Editing an antibody Fv against a Kytococcus nucleotidyl transferase domain protein

The target is a polymerase nucleotidyl transferase domain-containing protein from Kytococcus, and the sequence used may be just one domain of it. All the structures and binding effects described here come from computer prediction, not from experiments at the bench.

Target sequence: MLHTTPGRALARHRSELIALLARHGMTNPRVFGSVARREDVPGSDLDVLVDVTPQIDLLDLIDAAEEAEALLEVPVELVASRALRPGHEILRTAVAL

Starting design: VH: QVQLVQSGAEVKKPGSSVKVSCKASGGIIRKQLISWVRQAPGQGLEWMGWIFPVYIATNYAQKFQGRVIITADESSNTAYMELNSLKSEDTAVYYCAKYSDYDDSSSSSYKALALDIWGQGTMVTVSS VL: DIVLTQTPLSLPVSLGDQASISCRSSQSLLLSDGDNSLHWYLQKPGQSPKLLIYKASNLDSGVPDRFSGSGSGTDFTLKISRVEAEDLGVYFCSQVNRSLRATFGAGTKLELK

Co-folded model of the target and the binder:
Amino acid sequence: MLHTTPGRALARHRSELIALLARHGMTNPRVFGSVARREDVPGSDLDVLVDVTPQIDLLDLIDAAEEAEALLEVPVELVASRALRPGHEILRTAVAL
Amino acid sequence: QVQLVQSGAEVKKPGSSVKVSCKASGGIIRKQLISWVRQAPGQGLEWMGWIFPVYIATNYAQKFQGRVIITADESSNTAYMELNSLKSEDTAVYYCAKYSDYDDSSSSSYKALALDIWGQGTMVTVSS
Amino acid sequence: DIVLTQTPLSLPVSLGDQASISCRSSQSLLLSDGDNSLHWYLQKPGQSPKLLIYKASNLDSGVPDRFSGSGSGTDFTLKISRVEAEDLGVYFCSQVNRSLRATFGAGTKLELK
Repeated sequence: MLHTTPGRALARHRSELIALLARHGMTNPRVFGSVARREDVPGSDLDVLVDVTPQIDLLDLIDAAEEAEALLEVPVELVASRALRPGHEILRTAVAL
Repeated sequence: QVQLVQSGAEVKKPGSSVKVSCKASGGIIRKQLISWVRQAPGQGLEWMGWIFPVYIATNYAQKFQGRVIITADESSNTAYMELNSLKSEDTAVYYCAKYSDYDDSSSSSYKALALDIWGQGTMVTVSS
Repeated sequence: DIVLTQTPLSLPVSLGDQASISCRSSQSLLLSDGDNSLHWYLQKPGQSPKLLIYKASNLDSGVPDRFSGSGSGTDFTLKISRVEAEDLGVYFCSQVNRSLRATFGAGTKLELK
């Protein structure tokens, strides 16, 4: 039995994921990595870039990622945009949800 | 089980730099939260900083801010700590250690946050 | 930063003695789930630190039951019911805050009289 790809899981759960992230104070979600390039396969990660306020820390990102992983049933990783230097490839290539 | 194996001892002159490696096995470094901790001879433990590669995140102790660079290389499954502008008081054993992913409770929380696996240590001696 | 104060700094014992080591935190380490973010490590001579107790009272795998940890908030205690030669070394308490920054106590050297 084949597992779904992260891109397909995202398509099925897009609005639920956006709402989940918003409840955690995370806005402007964008995808990057294999999903953004449409190269994802079963077992790939869903890599999501978010904007956060200064109050949101790494543990908050981990908690939200675990909740998103439960929702989508694929590995989910969240990166805060403030972790990236201006001009970073991820910032330039990420695709809006 | 994750294991952490560090590079060998180094002797350095003041003003130079050192880069200590910490190779993971039994786990993927990208998904590990790795701290660097040092211990001067006869002294206690001093936290230097951490890296969590998957989150593209680092944090440095204020004492080392500007002098320490912690990185990870996924292709070699190795974390690195580079300390610049070495002084004699930087003579110490440098350890890498990983934070635990969870505890015995059924929680998926990282709230245990103990350094459960340590490398063997790398002696760095800074002398003229 | 959170400061951890260990007492005593040196604890001379005879084998078979009970030993007690205190760690006091400048801020409460009690988490919202009722756990305490306080850990104990043993560093034997010439070795890396080893995790001994996590979250104040939980023994790490393979740690003998003669070790115990207790306390909550700001005051924590590690006890050894009967000291054995393999227990000698330096004991460190440690905390990890919400930014995942760690601090350590200065250490307590458990040594023979």

Residues are numbered sequentially along each chain, not by an antibody numbering scheme. Binder residues are marked heavy-chain or light-chain.

The starting design sits on a hydrophobic patch with acidic residues on either side. Its CDR-H2 loop covers the patch: heavy-chain W50 lies against target L58, F52 against L58 and I62, and Y55 against L58, L61, I62 and L78. In the same loop, heavy-chain V54 rests on target E77, and I56 reaches target V79 and L84. On one flank, heavy-chain R30 in CDR-H1 forms salt bridges with target D45, D47 and E77. On the other, light-chain R98 in CDR-L3 pairs with target D57 and D60 and joins light-chain L100 against target L59.

Variant 1. The edit is light-chain L30V, in CDR-L1, where the leucine has no lasting contact with the target. Predicted binding is about the same, and the starting design stays. The valine also sits clear of the target, so exchanging one hydrophobic side chain for a smaller one here probably leaves the interface alone.

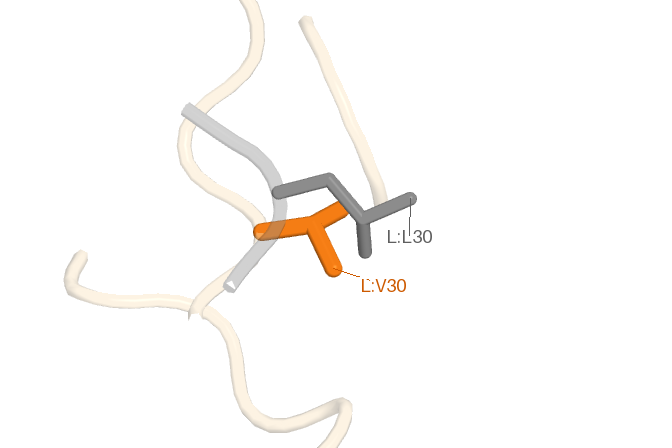
Light-chain L30V, with the old side chain in gray and the new one in orange; target residues are blue in these close-ups, but none is near enough to draw here. Dashes in these pictures mark polar contacts in a single prediction; the description keeps to bonds found in a majority of the models.

Variant 2. Heavy-chain D104T + K111R + A112V changes CDR-H3 at positions that all lack a stable hold on the target. This is a better predicted binder, and it becomes the best design so far, with all three edits carried forward. Heavy-chain R111 now lies against target I62 and forms salt bridges with D63 and E66, while heavy-chain T104 and V112 make no regular contact. Arginine keeps the charge of lysine but reaches farther, with a flat tip well suited to pairing with carboxylates. That is a plausible source of the gain, although this variant cannot separate it from the other edits, one of which removes a negative charge from a binder facing an acidic surface.

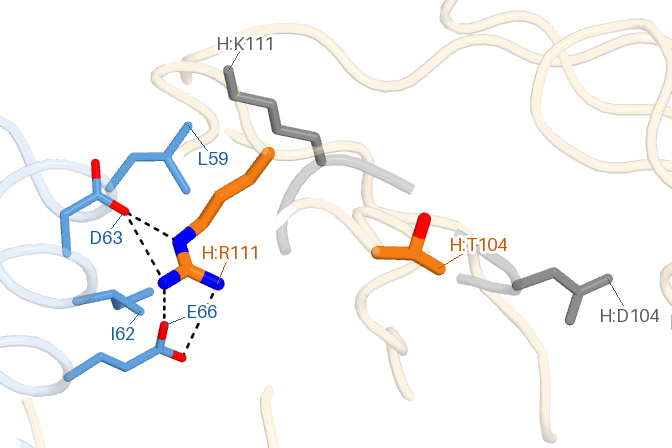
Heavy-chain K111R and D104T, shown with target L59, I62, D63 and E66.

Variant 3. Heavy-chain S109G removes a small CDR-H3 side chain at a position that only grazes target D63. The variant is neither a better nor a poorer predicted binder, and it is not kept. Glycine grazes D63 just as serine did, which suggests that the hydroxyl contributes little.

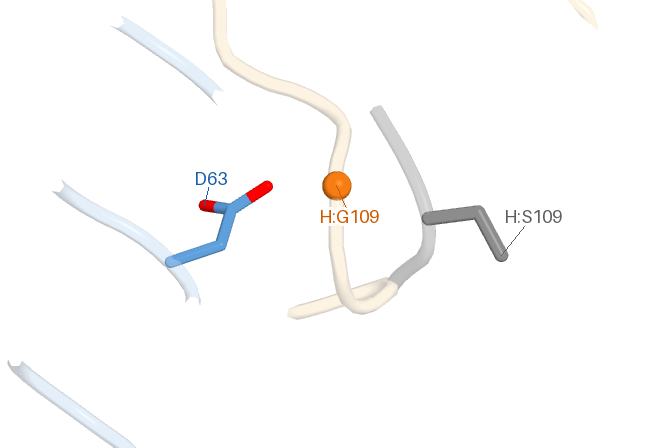
Heavy-chain S109G beside target D63.

Variant 4. The edits are heavy-chain K31L + F52E + L113F. In the best design so far, K31 in CDR-H1 forms a salt bridge with target D45, F52 covers target L58 and I62, and L113 in CDR-H3 brushes target L59. The result is a far poorer predicted binder and is dropped. It cannot be placed on the target reliably, so there are no new contacts to read. Losing a positive charge beside an aspartate and putting a carboxylate on a hydrophobic patch both look unfavorable, but the loss belongs to the set as a whole.

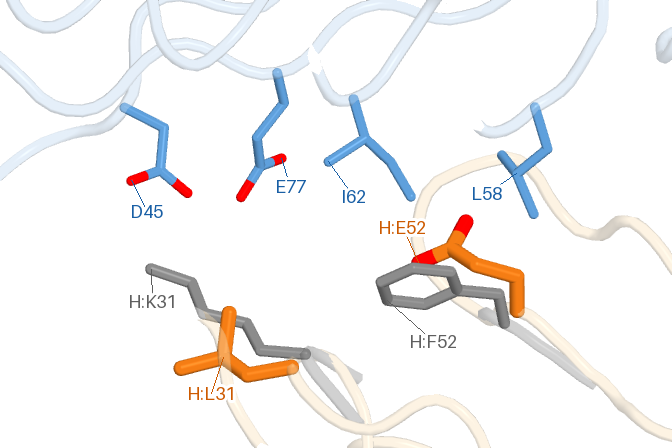
Heavy-chain F52E and K31L, laid onto the earlier design's pose, with target D45, L58, I62 and E77.

Variant 5. Heavy-chain K31Q replaces the lysine that pairs with target D45, with no other change. Compared with the best design so far, it is a poorer predicted binder, so the lysine stays. The glutamine only brushes target E77, the salt bridge is gone, and heavy-chain Y55 loses its contact with target L78. Glutamine is long and polar but neutral, so the likely lesson is that this acidic corner favors an actual positive charge.

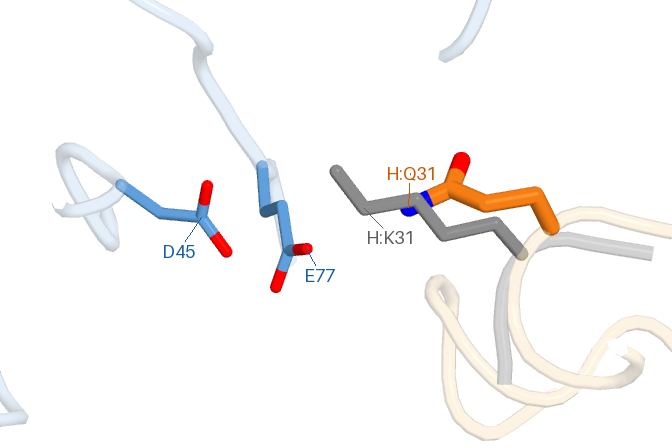
Heavy-chain K31Q near target D45 and E77.

Variant 6. Heavy-chain L113I swaps a CDR-H3 leucine, in marginal contact with target L59, for its isomer. A poorer predicted binder results, and the edit is discarded. The isoleucine has no consistent contact with the target. So faint a lost contact hardly explains the outcome; branching closer to the backbone may alter how the loop sits.

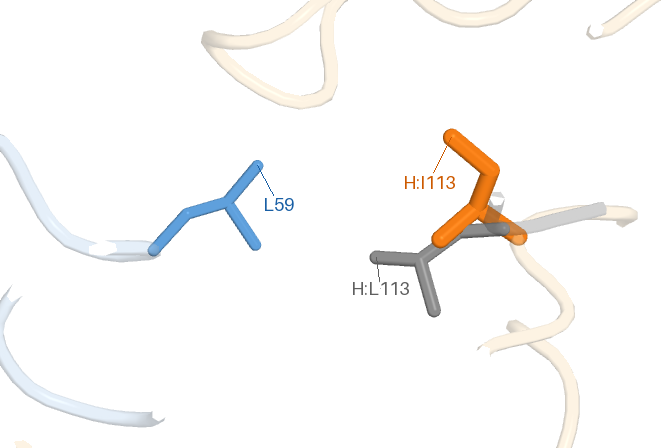
Heavy-chain L113I with target L59.

Variant 7. Heavy-chain Y55W enlarges the CDR-H2 ring that sits among target L58, L61, I62 and L78. This variant is a far poorer predicted binder and is set aside. Tryptophan keeps L58, L61 and L78 but loses I62, and the neighboring heavy-chain I56 comes away from target V79 and L84. The larger ring apparently cannot settle into the same space without displacing the loop. Extra hydrophobic bulk at one position can cost contacts at the next.

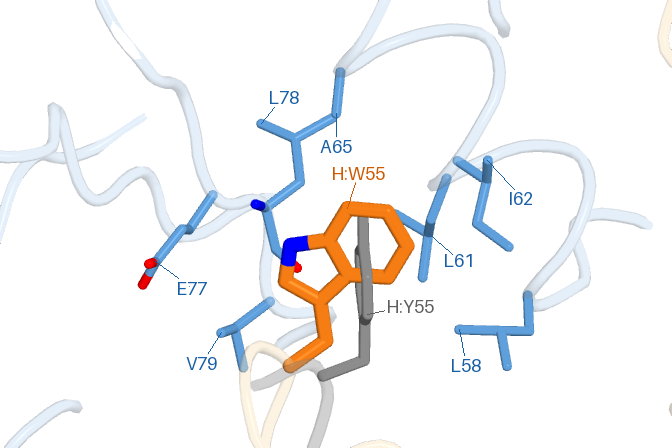
Heavy-chain Y55W among target L58, L61, I62, A65, E77, L78 and V79.

Variant 8. This combines heavy-chain R30Y + Y55H with light-chain L100K. Beforehand, the arginine pairs with target D45 and E77, the tyrosine fills the patch around target L61 and L78, and the leucine lies against target L59. The combination is a far poorer predicted binder and goes no further. The prediction gives no trustworthy arrangement of the complex. Each edit could plausibly hurt: one removes a charge from an acidic region, one puts a smaller, more polar ring among leucines, and one brings a charge to a hydrophobic contact.

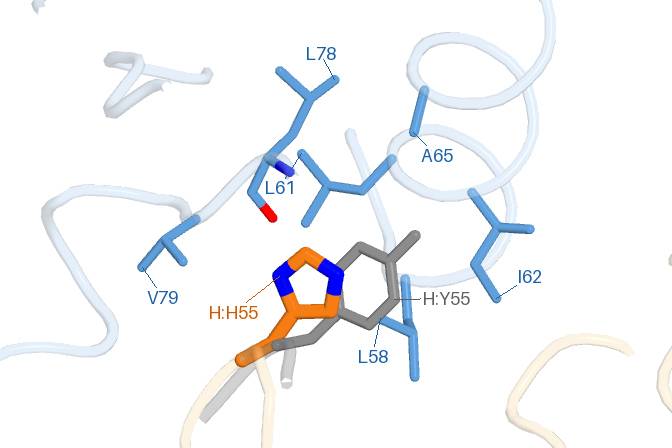
Heavy-chain Y55H, laid onto the earlier design's pose, with target L58, L61, I62, A65, L78 and V79.

Variant 9. Heavy-chain F52W + light-chain R98Y alters the ring over target L58 and I62, along with the arginine that pairs with target D57 and D60 and leans on L59. The pair makes a far poorer predicted binder, and neither edit is retained. Where this variant would sit is uncertain. Tyrosine cannot replace the salt bridges, and tryptophan may crowd the patch, but their separate effects are unknown.

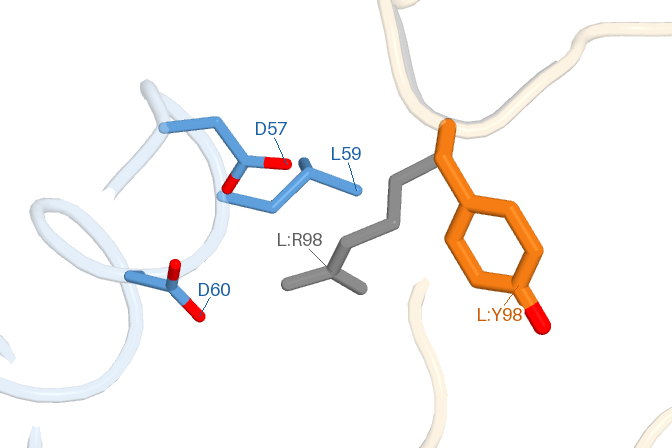
Light-chain R98Y, laid onto the earlier design's pose, with target D57, L59 and D60.

Variant 10. Heavy-chain R30K + K31R + Y55W exchanges the basic residues facing target D45, of which R30 also reaches E77, and enlarges the tyrosine among target L58, L61, I62 and L78. It is a far poorer predicted binder, leaving the best design so far unchanged. No dependable binding position emerges. Y55W was already very costly alone in variant 7 and could account for this result, so little can be inferred about the charge-preserving swaps.

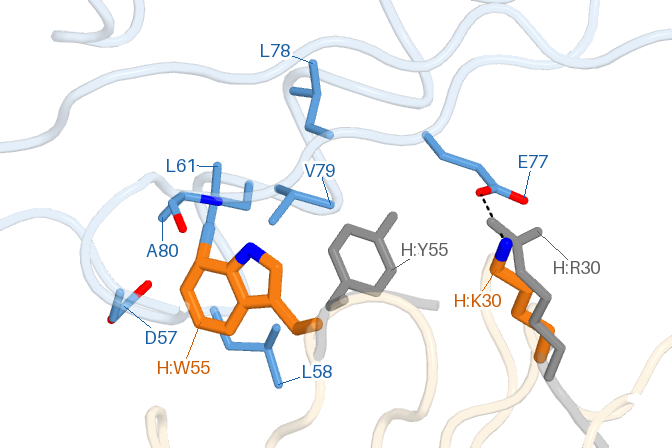
Heavy-chain Y55W and R30K, with target residues including L58, L61, E77, L78 and V79.

Variant 11. Heavy-chain V54N puts a polar amide in place of the CDR-H2 valine resting against target E77. The variant is a comparable predicted binder and is not adopted. Asparagine keeps the contact and adds a hydrogen bond to E77. Both groups would otherwise bond with water, which may be why the new interaction brings no net predicted benefit.

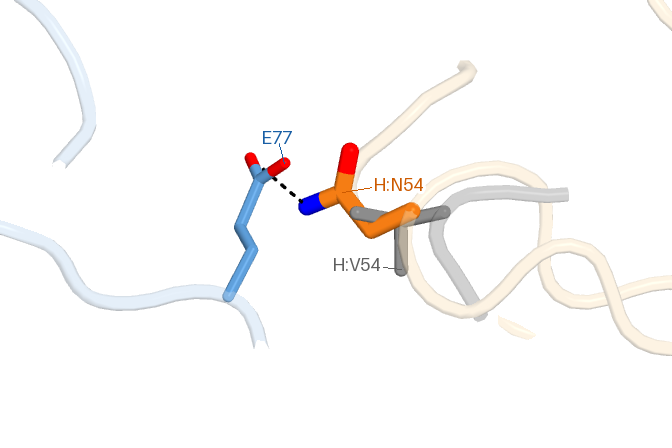
Heavy-chain V54N next to target E77.

Variant 12. The edits are heavy-chain Y55F + light-chain R98N + L100Y. The tyrosine contacts target L58, L61, I62 and L78, the arginine holds target D57 and D60, and both light-chain residues touch target L59. Together they give a far poorer predicted binder, which is dropped. Its placement is too uncertain to assign contacts. Removing the charge that faces the aspartates is a reasonable suspect, and the result does not establish whether heavy-chain Y55 needs its hydroxyl.

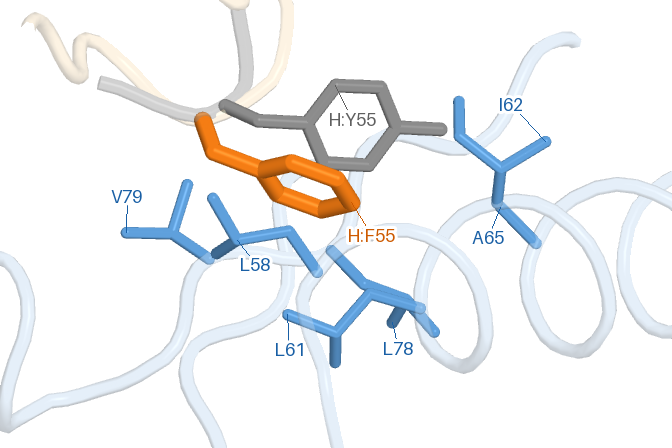
Heavy-chain Y55F with target L58, L61, I62, A65, L78 and V79.

Variant 13. Heavy-chain R111F puts an aromatic ring in place of the CDR-H3 arginine that lies against target I62 and pairs with D63 and E66. The variant is a poorer predicted binder, and arginine stays. Phenylalanine makes only glancing contact with target L59 and keeps none of the earlier interactions. Although hydrophobic residues are nearby, this position seems better served by a charge that can reach the acidic side chains of the helix.

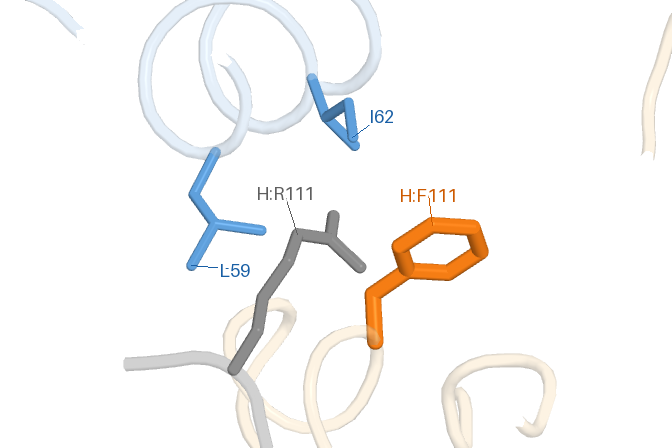
Heavy-chain R111F, with the old binder laid onto the new pose, near target L59 and I62.

Variant 14. Heavy-chain R30K + light-chain R98V + L100F changes both flanks. Heavy-chain R30 pairs with target D45 and E77, light-chain R98 pairs with target D57 and D60, and light-chain R98 and L100 both meet target L59. What comes out is a far poorer predicted binder, and it is not kept. The lysine holds E77 but not D45, the valine just brushes L59, and the phenylalanine contacts L58 and I62 instead of L59. Heavy-chain I56 also loses target L84. The new hydrophobic contacts apparently do not make up for the salt bridges lost on both sides.

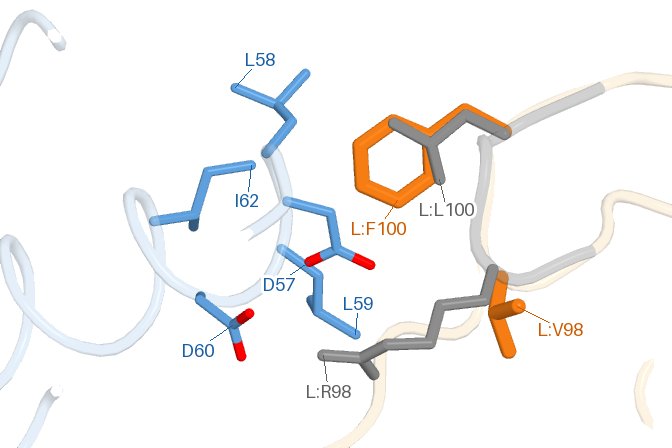
Light-chain L100F and R98V with target D57, L58, L59, D60 and I62.

Variant 15. Heavy-chain R111S shortens the arginine that meets target I62, D63 and E66 to a small, neutral side chain. This makes a poorer predicted binder, so it is left behind. Serine has no persistent contact with the target. Other CDR-H3 residues move in, heavy-chain Y102 against target I62 and E66 and heavy-chain Y110 against target L59, without recovering the loss. With both a large and a small neutral replacement faring worse, the charge of arginine is probably what matters here.

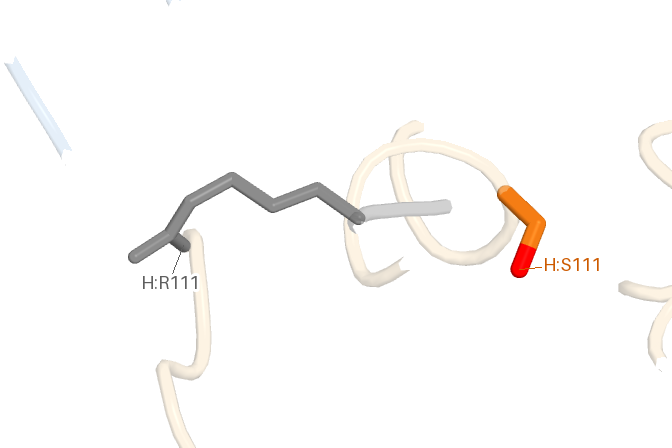
Heavy-chain R111S, with the old binder laid onto the new pose and no target residue near enough to draw.

Variant 16. Heavy-chain F52L + D103S changes the CDR-H2 ring over target L58 and I62, and a CDR-H3 aspartate with no stable target contact. The variant is a better predicted binder and becomes the best design so far, carrying both edits forward. The leucine keeps L58 but gives up I62, which heavy-chain Y102 now contacts, and heavy-chain A57 gains a contact with L58. Heavy-chain S103 and the backbone of heavy-chain T104 hydrogen-bond to target E66, while heavy-chain R111 loses its salt bridge to that residue. A smaller side chain at 52 may let the loops settle closer, and removing the aspartate may ease repulsion from E66. Neither edit is tested alone, so they share the credit.

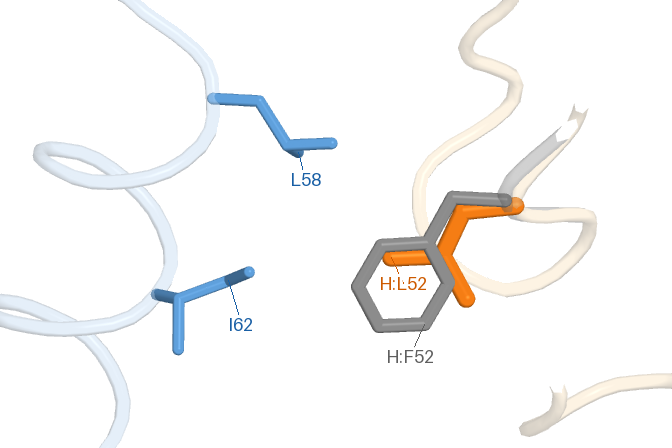
Heavy-chain F52L with target L58 and I62.

Variant 17. Heavy-chain I56Y + light-chain R98M replaces the isoleucine against target V79 and L84, and the arginine that pairs with target D57 and D60 and lies against L59. Measured against the new best design so far, it is a far poorer predicted binder, and both edits are dropped. The tyrosine keeps V79 and L84 and extends to target I90. The methionine only skims D57 and L59, with no salt bridges. Methionine offers length without charge, which is the likelier cause of the loss, though a cost from the bulkier tyrosine cannot be excluded.

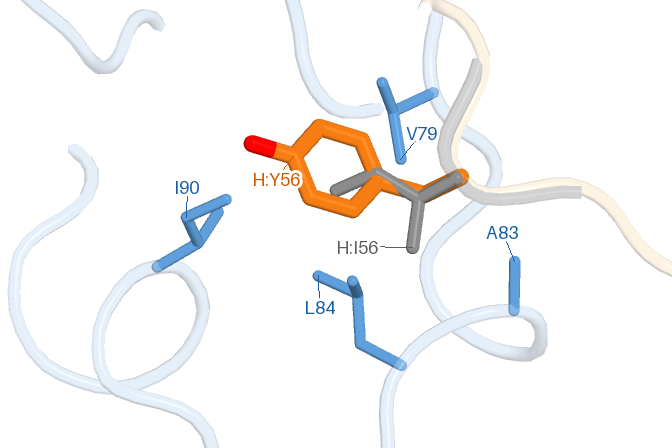
Heavy-chain I56Y with target V79, A83, L84 and I90.

Variant 18. Heavy-chain V54A trims the CDR-H2 valine that rests against target E77. A better predicted binder emerges, and it takes over as the best design so far. Alanine still touches E77, heavy-chain R30 regains a salt bridge to that glutamate, and heavy-chain Y55 now contacts it too. The smaller side chain probably makes room for its neighbors. This fits variant 11, where asparagine, similar in size to valine, made no real difference despite its hydrogen bond.

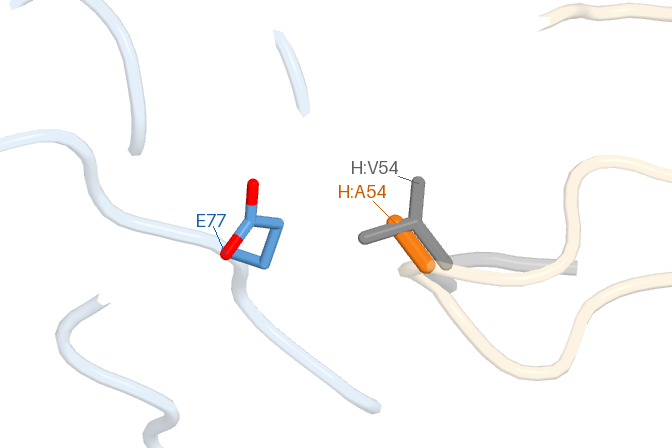
Heavy-chain V54A next to target E77.

Variant 18 is the best design overall. It is a far better predicted binder than the starting design, and its interface is modelled with confidence. It carries heavy-chain F52L + V54A + D103S + D104T + K111R + A112V, with the light chain unchanged.

Final design: VH: QVQLVQSGAEVKKPGSSVKVSCKASGGIIRKQLISWVRQAPGQGLEWMGWILPAYIATNYAQKFQGRVIITADESSNTAYMELNSLKSEDTAVYYCAKYSDYSTSSSSSYRVLALDIWGQGTMVTVSS VL: DIVLTQTPLSLPVSLGDQASISCRSSQSLLLSDGDNSLHWYLQKPGQSPKLLIYKASNLDSGVPDRFSGSGSGTDFTLKISRVEAEDLGVYFCSQVNRSLRATFGAGTKLELK

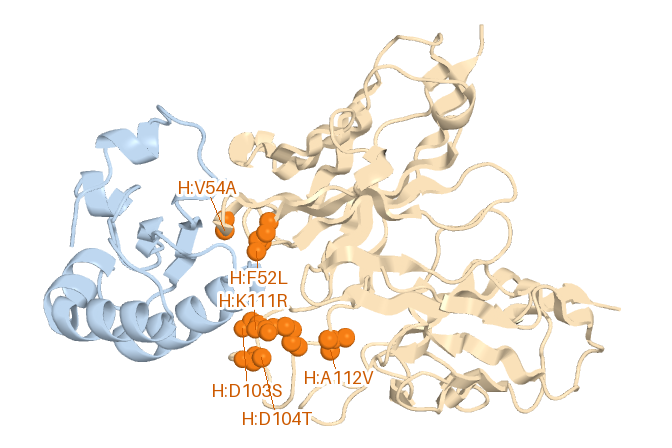
The whole final complex, with the target in pale blue, the binder in pale orange and the side chains that differ from the start as orange spheres.

The predictions favor a binder that fits the target's hydrophobic patch closely and meets the surrounding acidic residues with positive charge. CDR-H2 carries the center. Heavy-chain Y55 lies among target L58, L61, I62, A65, E77 and L78, while heavy-chain W50, L52 and A57 gather around target L58 and heavy-chain I56 covers target V79 and L84. Heavy-chain Y102 adds a contact with target I62, and light-chain L100 with target L59. Modest size suits this region: alanine is favored at heavy-chain 54, and leucine at heavy-chain 52 works in combination with serine at 103.

Around the patch, the predictions favor basic side chains. Heavy-chain R30 and K31 face target D45 and E77, with R30 also reaching D47. Heavy-chain R111 pairs with target D63, and light-chain R98 with target D57 and D60. Single edits support the charges at heavy-chain 31 and 111. Every variant that replaces heavy-chain R30 or light-chain R98 is a far poorer predicted binder, but each carries other edits, so that evidence is less direct.

The changes to avoid, on these predictions, are neutralizing those basic residues, enlarging heavy-chain Y55 to tryptophan and swapping heavy-chain L113 for isoleucine. Acidic side chains near this surface also look unhelpful, although they are only added or removed alongside other edits.